The target was 2-hydroxychromene-2-carboxylate isomerase from Streptomyces longispororuber.

Target sequence: MSAPPAAPPRAAPRCYFSFRSPFSWLAWQEAAARHPELAARMEWVPFFDPDPLTARLVADRGGWSPFPDRPPGDDRVWEVPHLAYLAAARLGRGPDFLQAAFRAAFTRGLDLCDRAVVARVGRELGLDPAPLAHAADVPELRAHGLRALLDACADGVFSVPFFVHDHLRCFGLDRLDTFAALLPAPPPTPLSDRHQPAVSGRLRRSTA

Starting nanobody, numbered sequentially along the chain: EVQLVESGGGLVQAGGSLRLSCVASGIDVSESFLAWYRQPPGNERDWVATIFYEYLLYADSVKGRFTVSRDNAKNTLYLQMNSLEPEDTATYYCWDGFYLIWGQGTLVTVSS

Modelled complex:
């Protein structure tokens, strides 16, 4: 099944990620530590195991799910953290939320599919917690999540982290360095596009 | 069903060593995101160490003293704790980050 013709080259490379994926968390950390110029440009796009309604919509449009079967009794709703991320991104706080949520999941052992955990992350970031905790109930954000999953399918994403720029595709944390090395220099910033958000905190590695 | 069962805790004198074990069932430790956490008395649970494929990560407070490892044939995760300090006193938990499953915990008490 071939994808439609590729869109014209984009200014930003993409990383498809999941809060379920420890390799996505490590990719976030390694990009910041080893490739700060790439990390400053990279657009992080959620790819998650959808609820039954969204899964049906993806399947009706020719998509698929790469996630393994859930254990019995696993009723986690992955829209909860991923649509909260999309909500935070719309406020210009996507990188802050992504950092805090990865830490909540992988260094604090919290369940991001618990709306109370998402609310806590929001409060710690100084954001209104209610829109974040309830993002999965907002029709516009649910539609955004569906588009993200369909974009991942169109880009050939079969697992995460998955790096994409134009025709370049690199699957896996072990290909982050290759992706960074093959990425062309960013285009010059047009004068009209001076509002690019600052990447939260520029991490300076003394030995990298 | 996924289960994690810790063992090996106990009372140890400061400067001593102890090895904790976490036997897993229902998952394959060679492919899992596994971590040790600890909860000191009256405090929140703190991350200690993670093993995920070839990646070994440690909290700053335990670097150089603790080593996380696994035995794939026994489907078991280990935490080797050397040069123990009274501040290491805690209930230690094994955790699977893919399924968000915790073990029951094993108590380590380090005496002066």
């Amino acid at each position: 099944m071939s994808a439609p013709p590729a869109a014209p080259p984009r200014a930003a490379p993409r990383c498809y990620f999941s809060f379920r994926s420890p390799f996505s968390w490590l990719a976030w950390q390694e990009a910041a530590a080893r490739h700060p110029e790439l990390a400053a440009r990279m657009e992080w796009v959620p790819f998650f195991d959808p609820d039954p309604l969204t899964a049906r919509l993806v399947a009706d449009r020719g998509g698929w799910s790469p996630f393994p079967d859930r254990p019995p009794g696993d009723d986690r709703v992955w829209e909860v953290p991923h649509l909260a991320y999309l909500a935070a991104a719309r406020l210009g706080r996507g990188p802050d939320f992504l950092q805090a949520a990865f830490r909540a999941a992988f260094t604090r052992g919290l369940d991001l599919c618990d709306r109370a955990v998402v609310a806590r992350v929001g409060r710690e970031l100084g954001l209104d917690p209610a829109p974040l905790a309830h993002a999965a109930d907002v029709p516009e954000l649910r539609a955004h999540g569906l588009r993200a999953l369909l974009d991942a399918c169109a880009d050939g994403v079969f697992s995460v982290p998955f790096f994409v720029h134009d025709h370049l595709r690199c699957f896996g944390l072990d290909r982050l360095d290759t992706f960074a090395a093959l990425l062309p220099a960013p285009p010059p910033t047009p004068l009209s596009d001076r509002h690019q958000p600052a990447v939260s905190g520029r991490l300076r590695r003394s030995t990298a | 069903e996924v289960q994690l069962v810790e063992s090996g805790g106990g009372l140890v004198q400061a400067g001593g060593s102890l090895r904790l074990s976490c036997v897993a069932s229902g998952i394959d430790v060679s492919e899992s995101f596994l971590a040790w956490y600890r909860q000191p008395p009256g405090n929140e649970r703190d991350w200690v160490a993670t093993i995920f494929y070839e990646y070994l990560l440690y909290a700053d407070s335990v670097k150089g003293r603790f080593t996380v490892s696994r035995d794939n044939a026994k489907n078991t995760l280990y935490l080797q704790m050397n040069s123990l300090e009274p501040e290491d006193t805690a209930t230690y938990y094994c955790w699977d980050g893919f399924y968000l499953i915790w073990g029951q915990g094993t108590l380590v008490t380090v005496s002066s």

All structures and binding effects described here are computed predictions, not measurements.

The first trial put leucine in place of the binder's Phe33, in CDR1, and the modelled interaction got stronger. Phenylalanine had rested against the target's helical residues Pro22, Trp25 and Phe106, whereas leucine touched only Pro22 and Phe106. A smaller hydrophobic side chain may have fitted more comfortably among these rings. The mutation was carried forward.

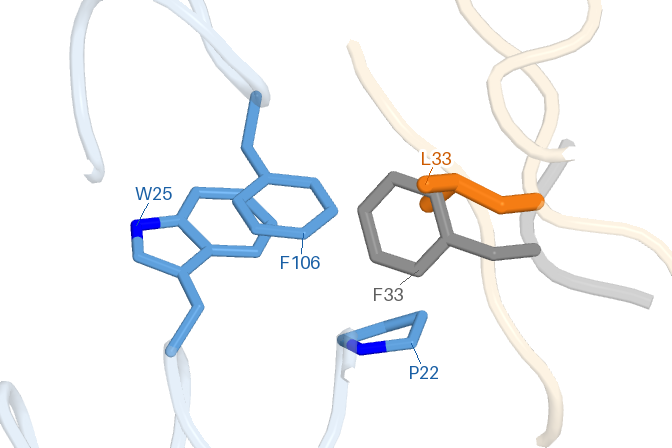
Leucine in place of Phe33 near the target's Pro22, Trp25 and Phe106, with the old side chain gray, the new one orange and target residues blue. These views use one predicted model apiece and draw its polar contacts as dashes; a bond that most other predictions lack is treated as absent in the text.

The second trial combined proline in place of Leu57, in CDR2, with histidine in place of Leu100, in CDR3. The pair was computed to be highly unfavorable against the best design so far. The leucines had lain against the target's Trp25 and against its Arg76 and Asp111, respectively. The variant had no reliable binding geometry, and this trial could not separate the two effects.

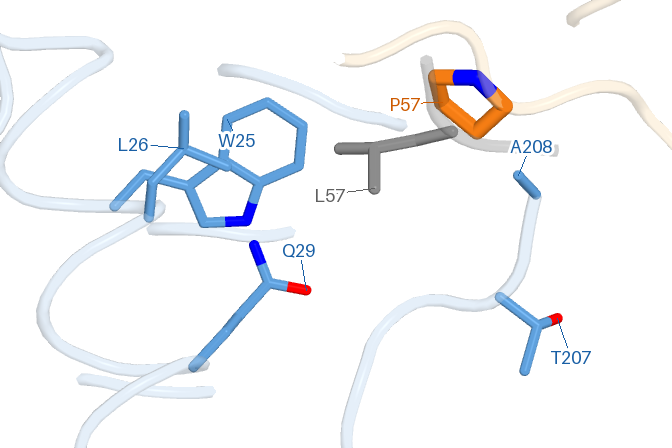
Proline in place of Leu57, with the target's Trp25, Leu26 and Gln29.

With glutamate in place of the binder's Leu33, the modelled interaction became much weaker, and no dependable complex emerged. Leucine had touched the target's Pro22 and Phe106, which offer nothing to compensate a buried negative charge. That probably explained the loss.

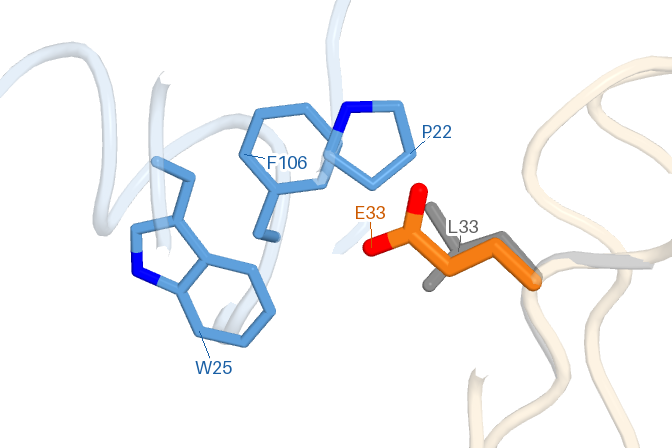
Glutamate in place of Leu33, laid onto the earlier design's pose, beside the target's Pro22, Trp25 and Phe106.

Histidine in place of Phe52, in the binder's CDR2, was computed to be very unfavorable. The phenyl ring had sat against the target's Pro22 and Phe23, while the variant could not be placed with confidence. Histidine is also aromatic, but its smaller, more polar ring was presumably a poor match for this nonpolar surface.

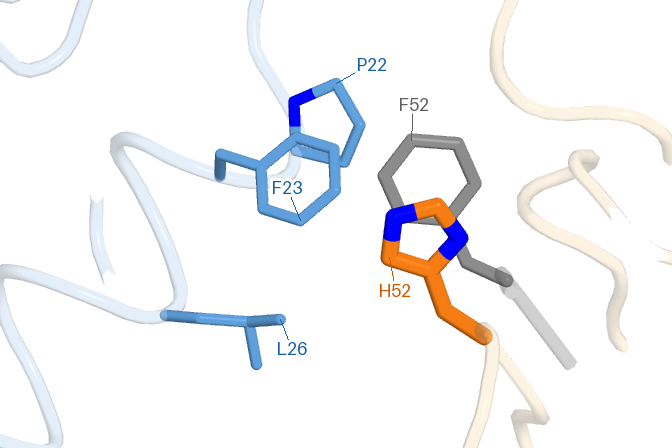
Histidine in place of Phe52, with the target's Pro22, Phe23 and Leu26.

The fifth trial used leucine in place of Tyr55, also in CDR2, and the modelled interaction weakened sharply. Tyrosine had spanned the target's Phe23, Leu26 and Leu173, all in helices. With leucine the binder's position became uncertain, suggesting that this patch needed the reach or flat face of the ring as well as hydrophobicity.

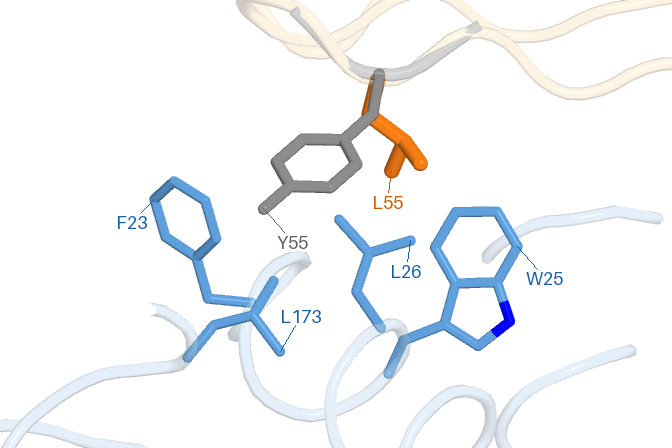
Leucine in place of Tyr55, laid onto the earlier design's pose, near the target's Phe23, Leu26 and Leu173.

Glutamine in place of the binder's Glu54, in CDR2, was computed to be favorable. Neither side chain made a lasting contact with the target, and the framework residue Trp102 lost its contact with the target's Gly109. The mutation removed a negative charge at almost constant size, but the contacts did not explain the gain. Gln54 joined Leu33 in the best design so far.

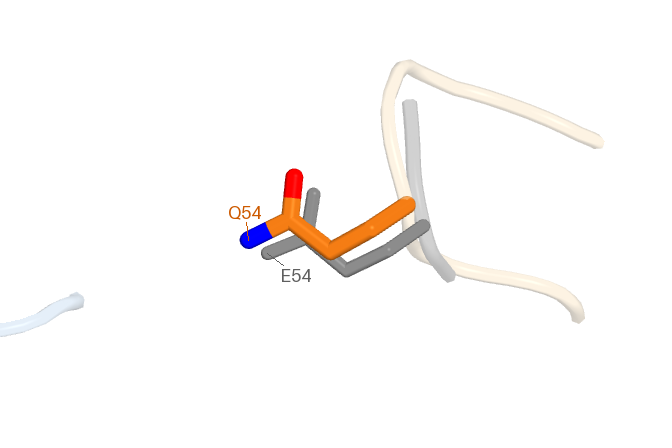
Glutamine in place of Glu54, with no target residue near enough to be drawn.

When the binder carried phenylalanine in place of Leu100, the modelled interaction got weaker. In the best design so far, leucine touched the target's loop residue Asp111; phenylalanine kept that contact and also reached Leu110. The added contact brought no net benefit, perhaps because a rigid ring suited the space less well.

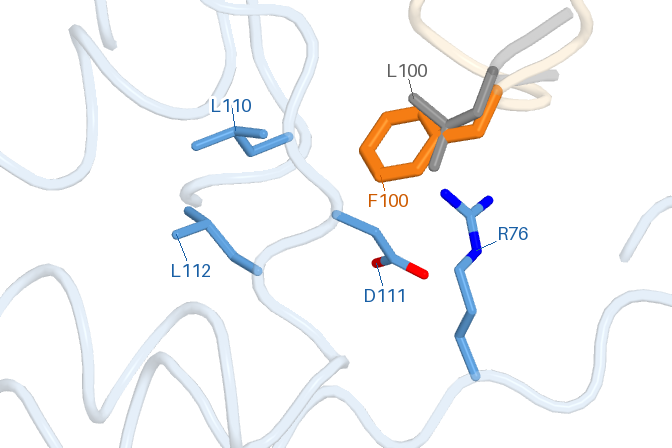
Phenylalanine in place of Leu100, with the target's Arg76, Leu110, Asp111 and Leu112.

The eighth trial placed glutamine in place of Gly97, in CDR3, and was computed to be strongly unfavorable. Glycine had made no steady contact with the target, and the variant gave no trustworthy arrangement to inspect. A side chain added here may have been hard to accommodate among the loop's existing residues.

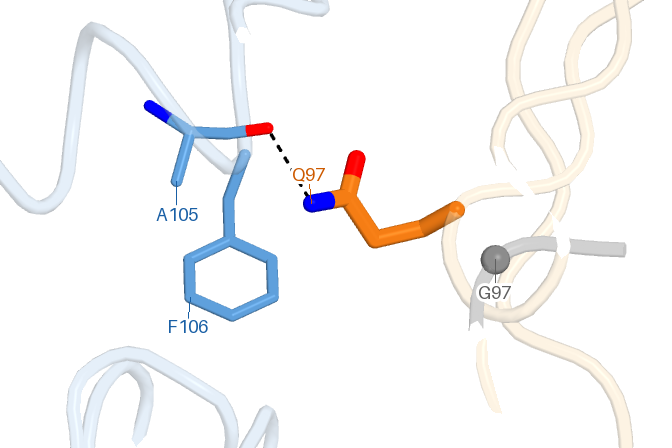
Glutamine in place of Gly97, with the target's Ala105 and Phe106.

Glutamate in place of Tyr55, together with isoleucine in place of Trp95 in CDR3, made the modelled interaction far weaker. The binder's tyrosine had covered the target's Phe23, Leu26 and Leu173, and its tryptophan had lain against the target's Gly109. No reliable complex remained. Either the charge on a hydrophobic patch or the loss of the broad indole ring could have been responsible.

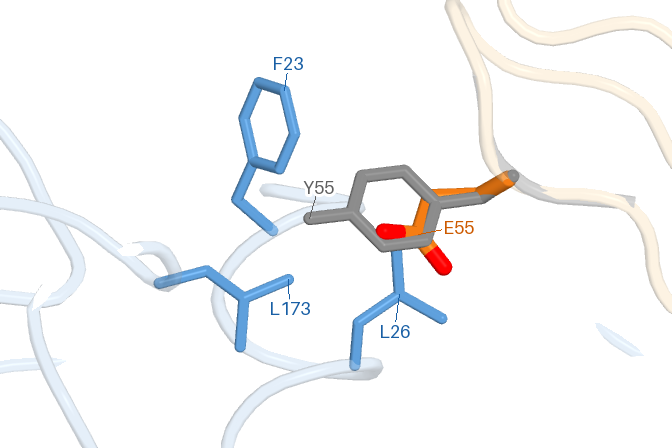
Glutamate in place of Tyr55, laid onto the earlier design's pose, near the target's Phe23, Leu26 and Leu173.

In the tenth trial, glutamine in place of the binder's Leu100 was computed to be very unfavorable. Leucine had touched the target's Asp111, and although an amide can hydrogen-bond to aspartate, the variant found no dependable placement. Nonpolar packing seemed to matter more here than the charge of the neighbor would suggest.

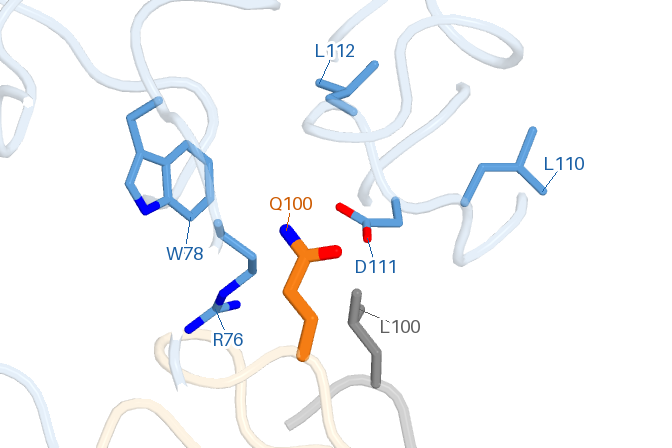
Glutamine in place of Leu100, with the target's Arg76, Trp78, Leu110 and Asp111.

Tryptophan in place of Phe98, in CDR3, weakened the modelled interaction. Phenylalanine had touched the target's Pro22 and made a backbone hydrogen bond to its Arg76. Tryptophan lost both and met the target's Thr207 instead, so the larger ring may have shifted this part of the loop.

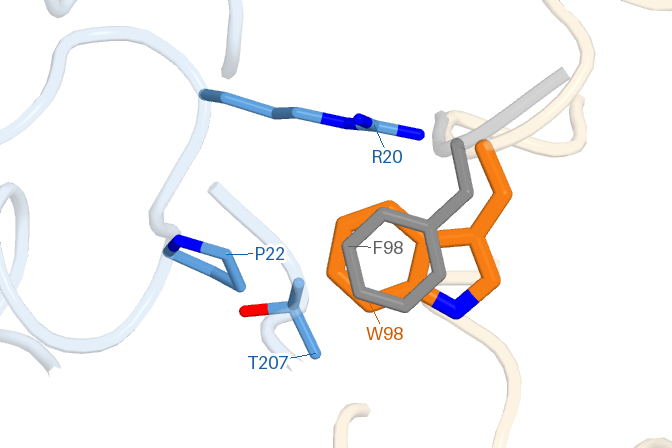
Tryptophan in place of Phe98, with the target's Arg20, Pro22 and Thr207.

The twelfth trial, isoleucine in place of the binder's Phe52, was computed to be unfavorable. Both side chains touched the target's Pro22 and Phe23. With the partners unchanged, the difference probably lay in the fit, since a branched chain cannot present a flat face to those rings.

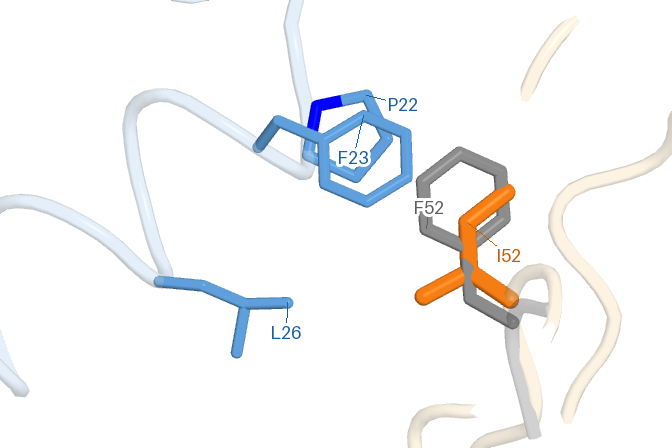
Isoleucine in place of Phe52, with the target's Pro22, Phe23 and Leu26.

With tryptophan in place of the same Phe52, the modelled interaction got much weaker. Phenylalanine's contacts with the target's Pro22 and Phe23 gave way to an uncertain complex. Taken with histidine and isoleucine, this suggested a site that preferred a nonpolar ring of about phenylalanine's size.

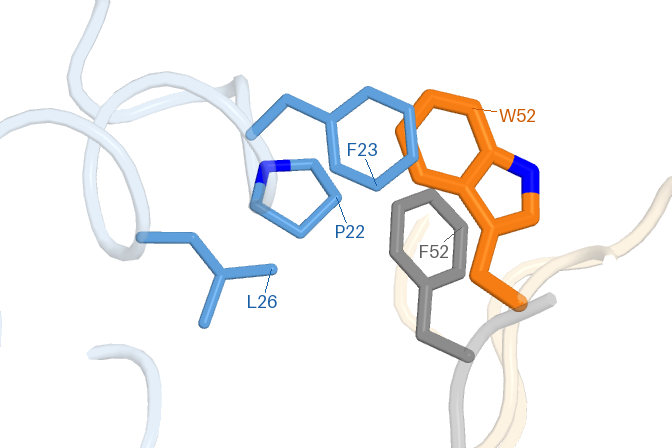
Tryptophan in place of Phe52, with the target's Pro22, Phe23 and Leu26.

Histidine in place of the binder's Leu100, this time alone, was computed to be highly unfavorable. Leucine had rested on the target's Asp111, and histidine, polar like glutamine, gave no credible binding geometry. This mutation might therefore have accounted for the second trial's result, leaving the effect of Pro57 unknown.

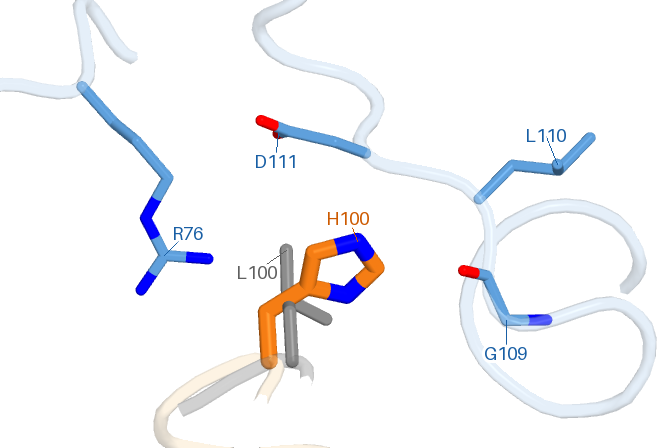
Histidine in place of Leu100, with the target's Arg76, Gly109, Leu110 and Asp111.

The modelled interaction became far weaker with proline in place of Leu100. The binder could no longer be positioned reliably. Proline restricts the backbone and has little reach, so it may have distorted CDR3 as well as giving up leucine's contact with the target's Asp111.

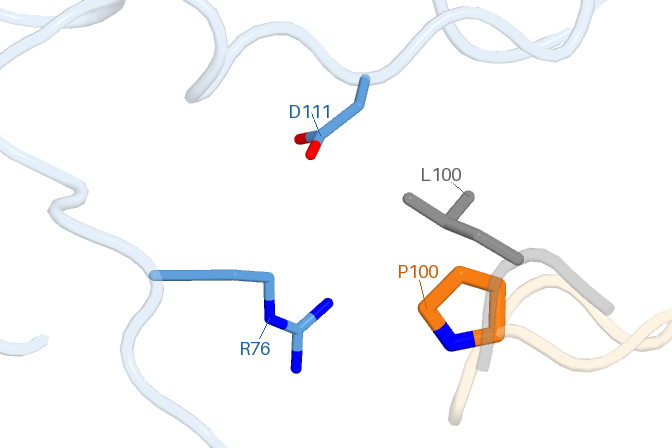
Proline in place of Leu100, with the target's Arg76 and Asp111.

Isoleucine in place of Leu100 was computed to be unfavorable. Like leucine, it touched the target's Asp111. The binder's Trp47 and Trp102 gained contacts with the target's Trp25 and Gly109, respectively, while its Phe98 left the target's Pro22. Moving the branch point apparently disturbed the fit, although isoleucine and phenylalanine cost less here than the polar residues or proline.

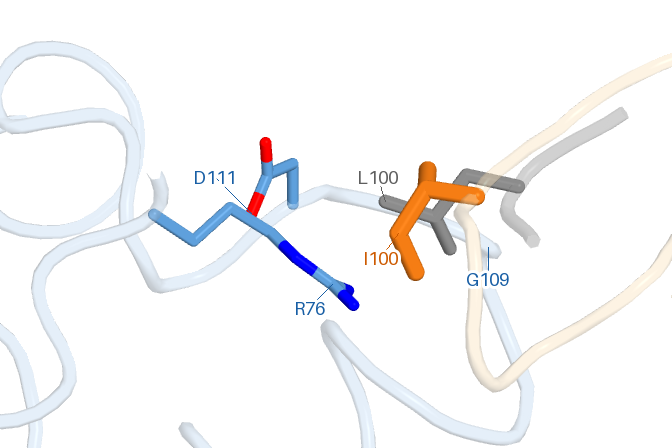
Isoleucine in place of Leu100, with the target's Arg76, Gly109 and Asp111.

The seventeenth trial paired glutamine in place of Gly97 with serine in place of Phe98, and the modelled interaction got much stronger. Where glycine had made no steady contact, Gln97 hydrogen-bonded to the backbone of the target's Arg20 and packed against its Pro22 and Phe106. Ser98 gave up phenylalanine's contact with Pro22 but kept the backbone hydrogen bond to the target's Arg76. The binder's Leu33 also gained a contact with the target's Trp25.

Gln97 had been strongly unfavorable beside Phe98, so shrinking that neighbor plausibly made room for it at Pro22. Serine was never tried alone, and the gain belonged to the pair. Both mutations were kept.

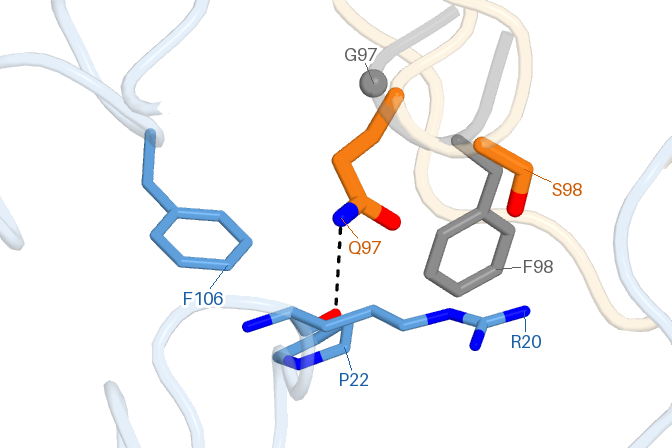
Glutamine in place of Gly97 and serine in place of Phe98, with the target's Arg20, Pro22 and Phe106.

The best design overall carried Leu33, Gln54, Gln97 and Ser98. Its modelled interaction was far stronger than that of the starting nanobody, and its interface was predicted with confidence.

Final sequence: EVQLVESGGGLVQAGGSLRLSCVASGIDVSESLLAWYRQPPGNERDWVATIFYQYLLYADSVKGRFTVSRDNAKNTLYLQMNSLEPEDTATYYCWDQSYLIWGQGTLVTVSS

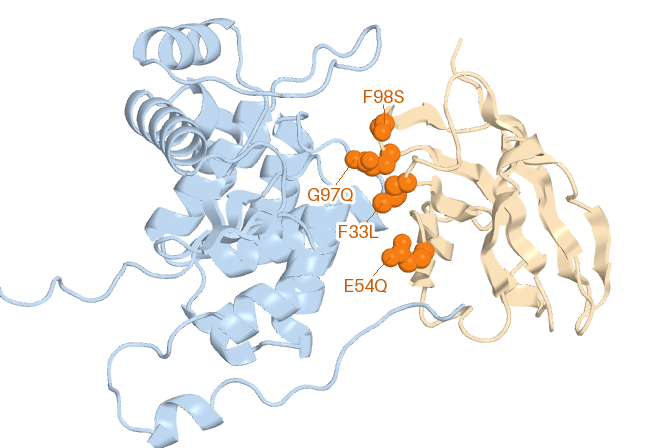
The whole final complex, with the target pale blue, the binder pale orange and the side chains that differ from the start as orange spheres.

Against this target, the predictions favored well-fitted hydrophobic side chains over the helical patch of Pro22, Phe23, Trp25, Leu26, Phe106 and Leu173. On the binder, that meant leucine at 33, phenylalanine at 52 and tyrosine at 55, supported by Tyr53 and Leu57. Nearby, they favored neutral glutamine over glutamate at 54. In CDR3 they favored glutamine at 97, reaching the target's Arg20 backbone, provided it came with the small serine at 98. Leucine was the best residue tried at 100, against the target's Arg76 and Asp111.

The binder's Tyr37, Trp47 and Trp95 covered the target's Thr107 to Gly109, and its Tyr99 met the target's Pro71 and Pro72, though none of these was varied alone. The predictions argued against charge at 33, other sizes or shapes at 52, losing the ring at 55, tryptophan at 98, Gln97 next to Phe98, and above all polar residues or proline among the options at 100.